# Side-chain changes in a minibinder against NudL

The target is the putative Nudix hydrolase NudL from Synergistales.

Target sequence: MTADGPGKSAVLVPFFPGPDGPELLFLRRSATLRHHAGEICFPGGMREPGDFGPVSTALRETAEETGIGPECVETLGILEPEYAVVSGVAVFPVVGLVSRFKPADLDLSSGETEGACFAGVDRFSDVPVTKTVEVRGTLHEYPEYRLENGWIIWGVTARILRRVLGSLKGGMC

Starting binder sequence: MLKAEPIIEDGKLYLKIYDENGNFLAVLNEEEMRNLDTQDGVILYIIAKLNYTFGMASTRKVRIDGKIYLMRITSPRAR

Predicted complex (target, then binder):
């Protein structure tokens, strides 16, 4: 497997056209899950047999969790992985453009996702709050983003979001 | 600082690059953009494609031939 040892996962970083510019889709994990319950994340999950790499993992999980079929997604590329702080799981972000899919057609019936939120890229702070956490004697830094609906994005998801936002926000004055 | 403008020609994305005075320097095709990293670990292709698609602008450090440049990428649709 990889030199990292723990399992691999992938998420789709899904850009949608919105009325006021690009939007990203976030999901809230079910409060009843044993791990990461209630956390805000991009669609995605662990690699399974039959996946051909991070893209196939991200698209498979996205379809299962949201009903967004792979035919709706133009994959632009894969970012360098981020690592879950506690588990060490590698999370490969797959950046995609979603088209020909209406937000009203989201299907969250899988039971693992209790909510979804589209957030405008321009609504995120350029200077998010930064938090530090100590795990096994090592300090880890991550940003924290607050959505207008009160959801808090942190951890690996926030690190991925920070890199992606940097790609889009370096703004014209 | 370099200035860059993503454009679509015949369904393919290109990045036109200018020096700080507006003089044309180069045009990159998709393959070339996919082979250039920024310091964020996001390949130049992704940045150019997103900026073009959504009419956005961004400033990135890009490594070209071993040298790091600060590049401002502005979609022609941004204003």
């Amino acid at each position: 497997m990889t030199a990292d040892g723990p399992g691999k996962s992938a998420v789709l970083v899904p850009f949608f056209p919105g009325p006021d510019g690009p939007e990203l889709l976030f999901l809230r994990r079910s409060a009843t899950l044993r791990h990461h319950a209630g956390e805000i994340c991009f669609p995605g999950g662990m690699r399974e047999p039959g996946d051909f790499g991070p893209v196939s993992t991200a698209l498979r999980e996205t379809a299962e969790e949201t009903g967004i079929g792979p035919e709706c997604v133009e994959t632009l590329g894969i970012l360098e992985p981020e690592y879950a702080v506690v588990s060490g799981v590698a999370v490969f972000p797959v950046v995609g453009l979603v088209s020909r899919f209406k937000p009203a057609d989201l299907d969250l019936s899988s039971g693992e996702t209790e909510g979804a939120c589209f957030a405008g890229v321009d609504r995120f702070s350029d200077v998010p709050v930064t938090k530090t956490v100590e795990v096994r004697g090592t300090l880890h830094e991550y940003p924290e983003y607050r959505l207008e609906n009160g959801w808090i994005i942190w951890g690996v998801t926030a690190r991925i979001l920070r890199r992606v936002l940097g790609s889009l926000k370096g703004g014209m004055c | 600082m370099l200035k860059a403008e993503p454009i679509i020609e015949d369904g393919k994305l290109y990045l036109k690059i200018y020096d700080e005075n507006g003089n044309f320097l180069a045009v990159l095709n998709e393959e070339e953009m996919r082979n250039l990293d920024t310091q964020d670990g996001v390949i130049l292709y992704i940045i150019a494609k997103l900026n073009y698609t959504f009419g956005m602008a961004s400033t990135r450090k890009v490594r070209i031939d071993g040298k790091i440049y600060l590049m401002r990428i502005t979609s022609p649709r941004a204003r």

All structures and outcomes below are computational predictions, not measurements.

## Round 1: L50P

Leu50, in the binder's second helix, rests against target residues Phe15, Leu76, Leu97 and Leu168. In the L50P variant, the predicted hold on the target is far weaker, and the starting design remains the incumbent. No reliable binding arrangement emerges. Proline lacks leucine's hydrophobic reach and probably also distorts the helix.

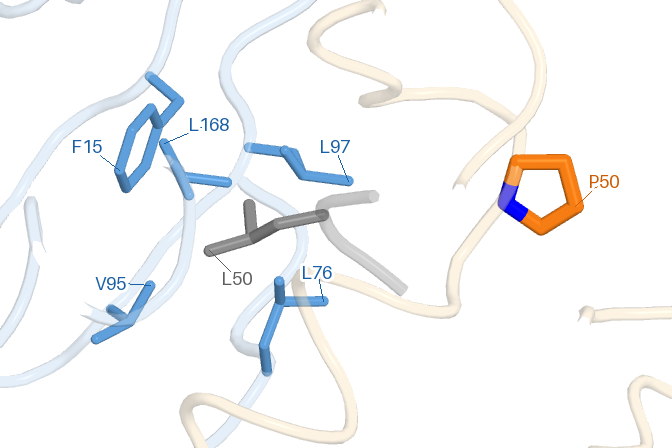
L50P overlaid on the earlier pose, with the old side chain gray, the new one orange, and target residues Phe15, Leu76, Val95, Leu97 and Leu168 blue. Each close-up shows one of several predicted models, with close polar atoms joined by dashes; the text goes by what most predictions agree on, which may be fewer bonds.

## Round 2: V42R

The binder's loop residue Val42 touches target Leu79. For V42R, predicted binding is higher, and this variant becomes the incumbent. Arg42 finds no lasting partner, but binder Ser58 gains a hydrogen bond to the backbone of target Leu168. The benefit may therefore be indirect.

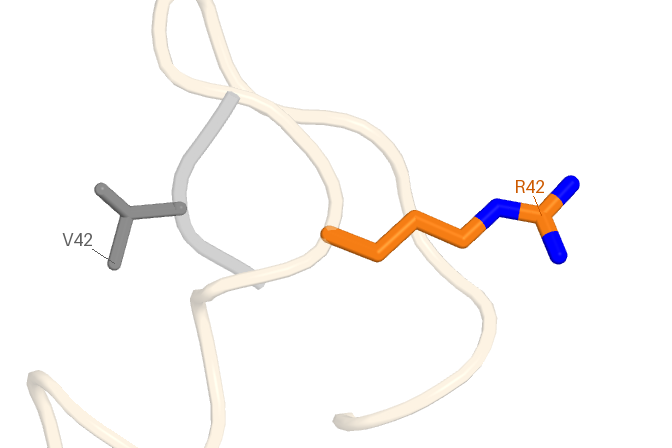
V42R, with the old binder overlaid on the new pose and no target residue near enough to draw.

## Round 3: I46L

Ile46, in the binder's second helix, lies against target Leu76, Gly77 and Val95. The binder bearing I46L is predicted to underperform the incumbent by a wide margin. Its placement on the target becomes uncertain. Leucine is as large as isoleucine but branches farther from the backbone, suggesting that shape matters here.

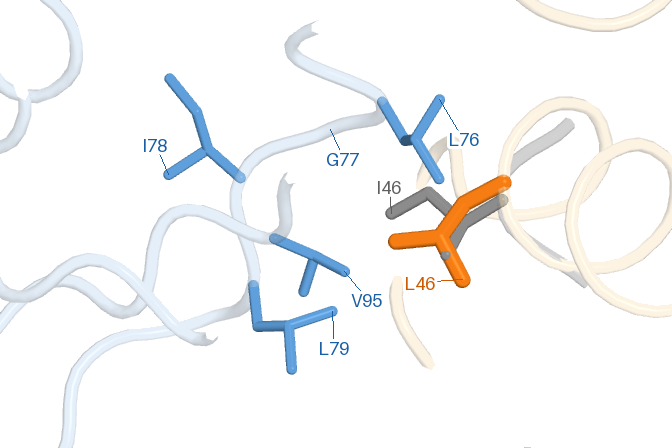
I46L beside target Leu76, Gly77, Ile78, Leu79 and Val95.

## Round 4: F54L

Farther along that helix, Phe54 meets target Phe15, Phe16, Pro17, Pro22 and Leu97. Versus the incumbent, F54L is expected to be the weaker binder. Leucine retains all these partners except Phe16. Among other shifts, binder Arg34 loses its hydrogen bond to target Leu76. The broader aromatic ring probably fills this nonpolar patch better.

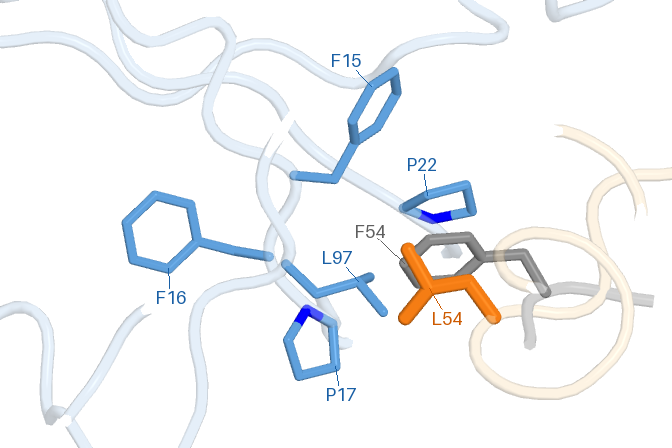
F54L among target Phe15, Phe16, Pro17, Pro22 and Leu97.

## Round 5: D40Q

Asp40, in a binder loop, only grazes target Ser167. Introduced into the incumbent, D40Q loosens predicted binding. Gln40 makes no persistent contact. Packing increases elsewhere, but binder Arg34 and Arg60 lose their hydrogen bonds to the target backbone at Leu76 and Gly166, which may account for the decline.

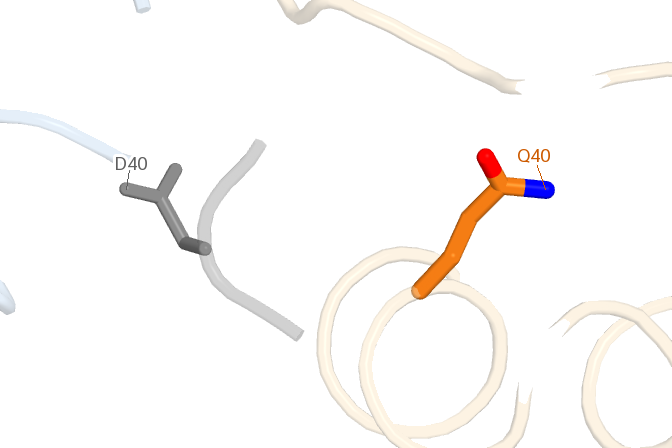
D40Q, with the old binder overlaid on the new pose and no target residue close enough to show.

## Round 6: I47M

Ile47, in the binder's second helix, also brushes target Ser167. In sum, I47M is a predicted setback. Methionine touches Ser167 just as lightly, while binder Ser58 and Arg60 lose hydrogen bonds to the target backbone at Leu168 and Gly166. The longer side chain may shift how the binder's fourth strand meets the target.

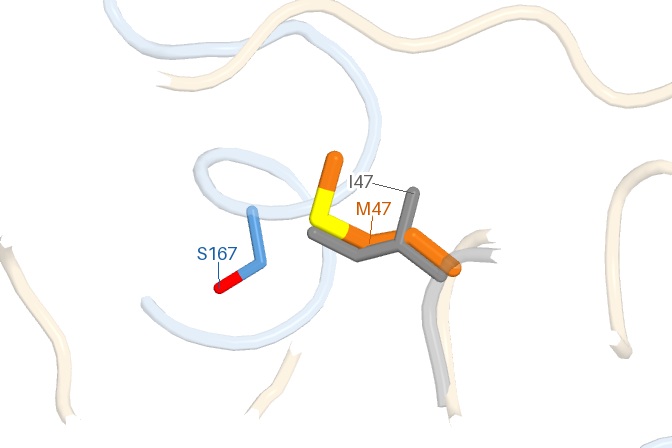
I47M next to target Ser167.

## Round 7: L50V

The incumbent's helical Leu50 still spans target Phe15, Leu76, Leu97 and Leu168. In the L50V variant, the modelled grip on the target is much weaker. Of those contacts, only Leu168 survives. Valine is hydrophobic but probably too short to bridge the patch, and it is less favorable in helices.

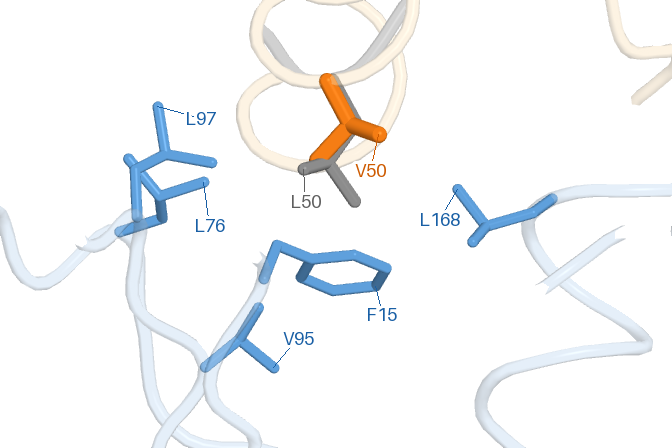
L50V with target Phe15, Leu76, Val95, Leu97 and Leu168.

## Round 8: I46K

This change puts lysine in the binder's second helix, where Ile46 contacts target Leu76, Gly77 and Val95. For I46K, computed binding is far lower than the incumbent's. The binder cannot be placed with confidence, plausibly because burying a charge against this nonpolar surface is costly.

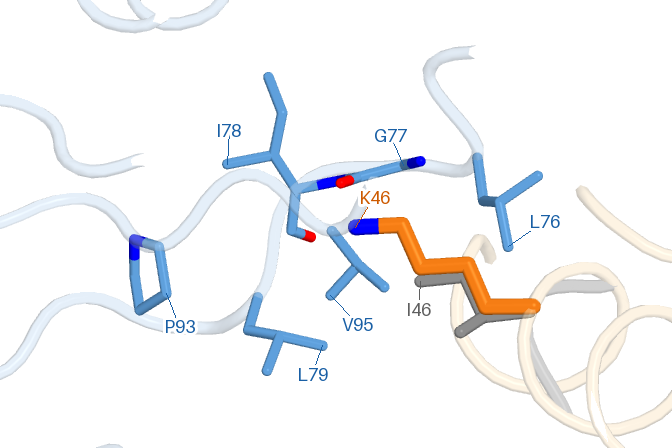
I46K overlaid on the earlier pose, near target Leu76, Gly77, Ile78, Leu79, Pro93 and Val95.

## Round 9: I46M

Methionine now replaces the same Ile46, again facing target Leu76, Gly77 and Val95. The binder bearing I46M is predicted to fall short of the incumbent. Met46 keeps these partners and reaches target Leu79, but binder Arg34 loses its hydrogen bond. A flexible, uncharged chain may adapt better than leucine or lysine without reproducing isoleucine's fit.

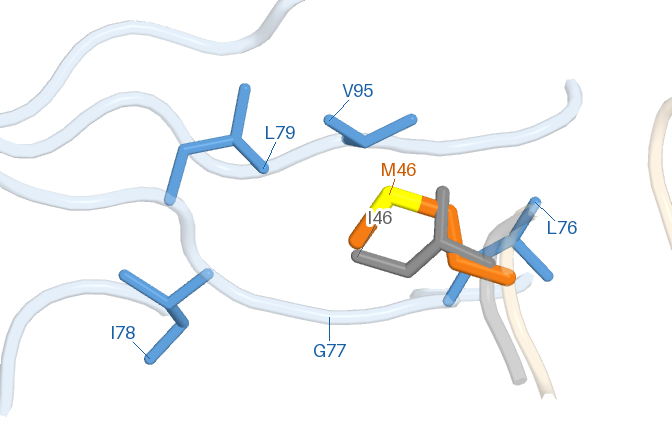
I46M against target Leu76, Gly77, Ile78, Leu79 and Val95.

## Round 10: R34F

Arg34, in the binder's first helix, donates a hydrogen bond to the backbone of target Leu76. Compared with the incumbent, R34F is expected to be a far weaker binder. Phe34 has no stable contact, and binder Arg60 loses its bond to target Gly166. A phenyl ring cannot replace arginine's hydrogen bond, so the change probably removes an anchor.

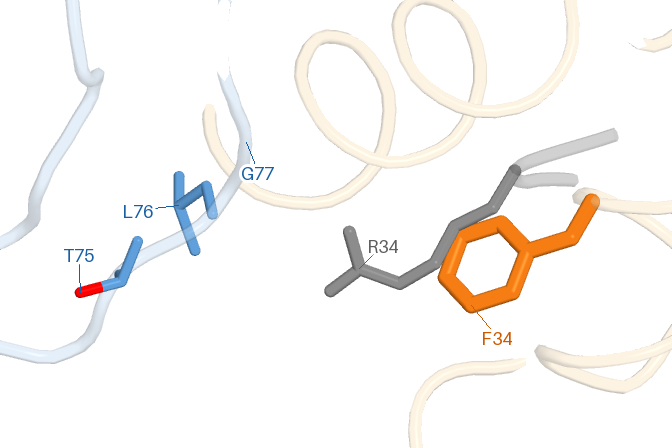
R34F near target Thr75, Leu76 and Gly77.

## Round 11: R72E

Arg72, on the binder's fifth strand, makes only glancing contact with target Met172. Built into the incumbent, R72E roughly preserves predicted binding and is not carried forward. Glu72 has no consistent partner, suggesting that this position is too peripheral for charge reversal to matter much.

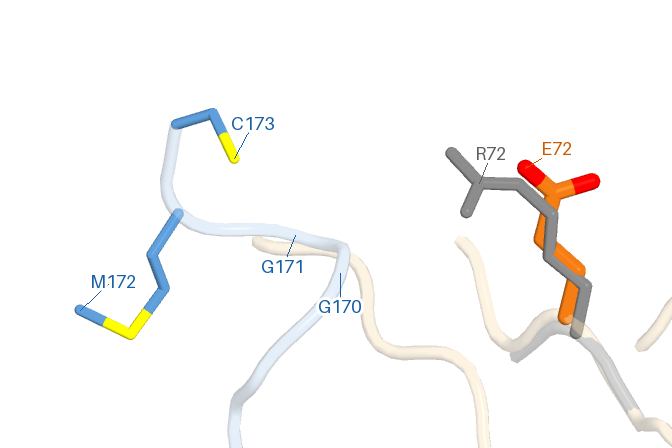
R72E beside target Gly170, Gly171, Met172 and Cys173.

## Round 12: K49R

Lys49, in the binder's second helix, forms a salt bridge with target Glu74 and leans on Leu76 and Leu97. The predicted verdict on K49R is an improvement, and it joins V42R in the incumbent.

Arg49 keeps the salt bridge and the Leu76 contact but leaves Leu97. Binder Ile43, Ile46 and Met56 gain packing against target Ser167, Leu168 and Phe15, respectively, while Met56's packing and Ser58's hydrogen bond at Leu168 disappear. Arginine's broader charged group may hold Glu74 while allowing the interface to settle differently.

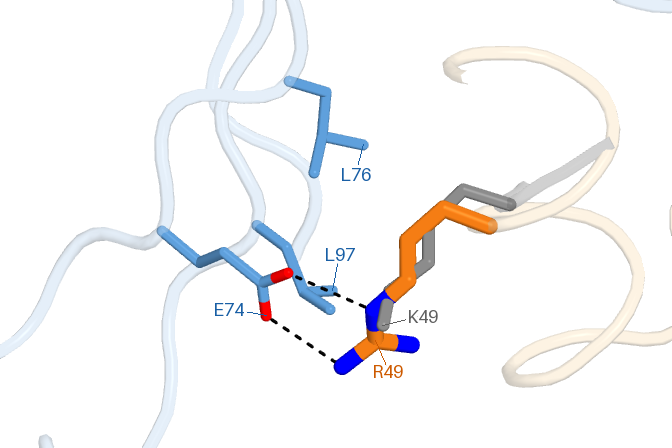
K49R with target Glu74, Leu76 and Leu97.

## Round 13: S58A

Ser58, on the binder's fourth strand, now only skims target Leu168 and Gly170. In the S58A variant, the predicted hold on the target is stronger, and the change is kept. Ala58 sits against target Lys169. With serine no longer hydrogen-bonded to the target, removing its hydroxyl probably costs little and permits a closer approach.

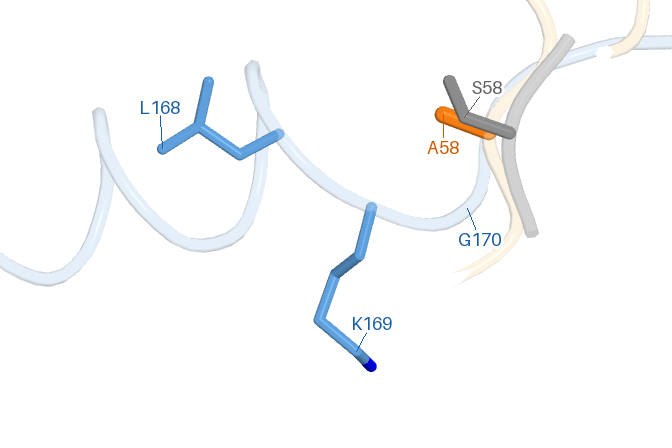
S58A alongside target Leu168, Lys169 and Gly170.

## Round 14: L50I

In the updated incumbent, helical Leu50 contacts target Phe15, Leu76 and Leu168. For L50I, modelled binding is lower. Ile50 no longer reaches Leu168, and binder Arg60 loses a hydrogen bond to the backbone of target Gly170. As with valine, branching close to the backbone seems ill suited to spanning this patch.

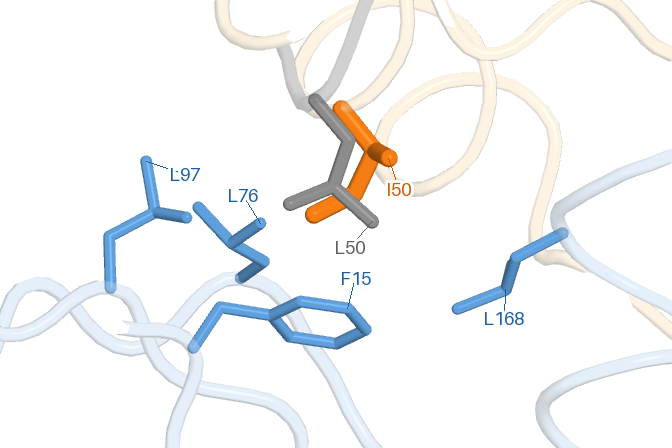
L50I among target Phe15, Leu76, Leu97 and Leu168.

## Round 15: I43P

Ile43, in the loop before the binder's second helix, rests on target Ser167. The binder bearing I43P is predicted to perform far worse than the incumbent. Pro43 merely grazes target Ile78 and Leu79. Binder Asp40 also loses its packing against target Ser167, as do binder Ile46 and Ile47 against target Leu168. Proline's rigidity may redirect the loop and displace the adjoining helix.

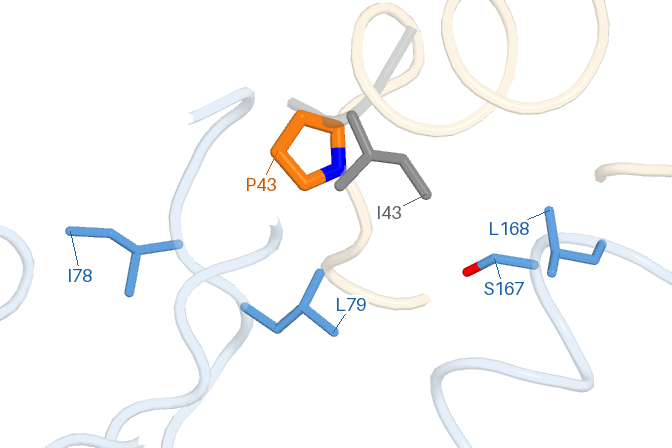
I43P with target Ile78, Leu79, Ser167 and Leu168.

## The V42R/K49R/S58A design

The best design overall carries V42R/K49R/S58A. It is predicted to bind far better than the starting design, and its interface is modelled with confidence.

Final binder sequence: MLKAEPIIEDGKLYLKIYDENGNFLAVLNEEEMRNLDTQDGRILYIIARLNYTFGMAATRKVRIDGKIYLMRITSPRAR

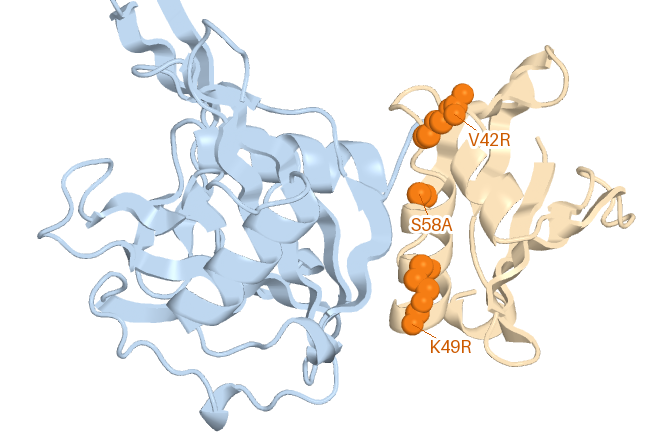
The whole final complex, with the target pale blue, the binder pale orange and the V42R/K49R/S58A side chains as orange spheres.

## What NudL wants from a binder

The predictions favor a precisely shaped hydrophobic helix face over the target patch around Phe15, Pro22, Leu76, Val95, Leu97 and Leu168. Among the binder residues tried, the best are isoleucine at 46 and 47, leucine at 50 and aromatic phenylalanine at 54.

Polar anchors border this core. Binder Arg34 bonds to the backbone of target Leu76, and arginine is preferred over lysine at 49, opposite target Glu74. Binder Arg60 bonds to the target backbone at Gly166, Ser167, Lys169 and Gly170. Nearby, a small alanine is favored at 58, between binder Ala57 and Thr59, whose backbones pair with target Gly170. In the binder's loop, aspartate at 40, isoleucine at 43 and arginine at 42 are preferred, the last without a direct contact to explain it.

The predictions disfavor proline at binder positions 43 and 50, lysine at 46, smaller side chains at 50 and 54, and loss of the hydrogen-bond donor at 34. Even exchanging leucine and isoleucine in the core is expected to weaken binding.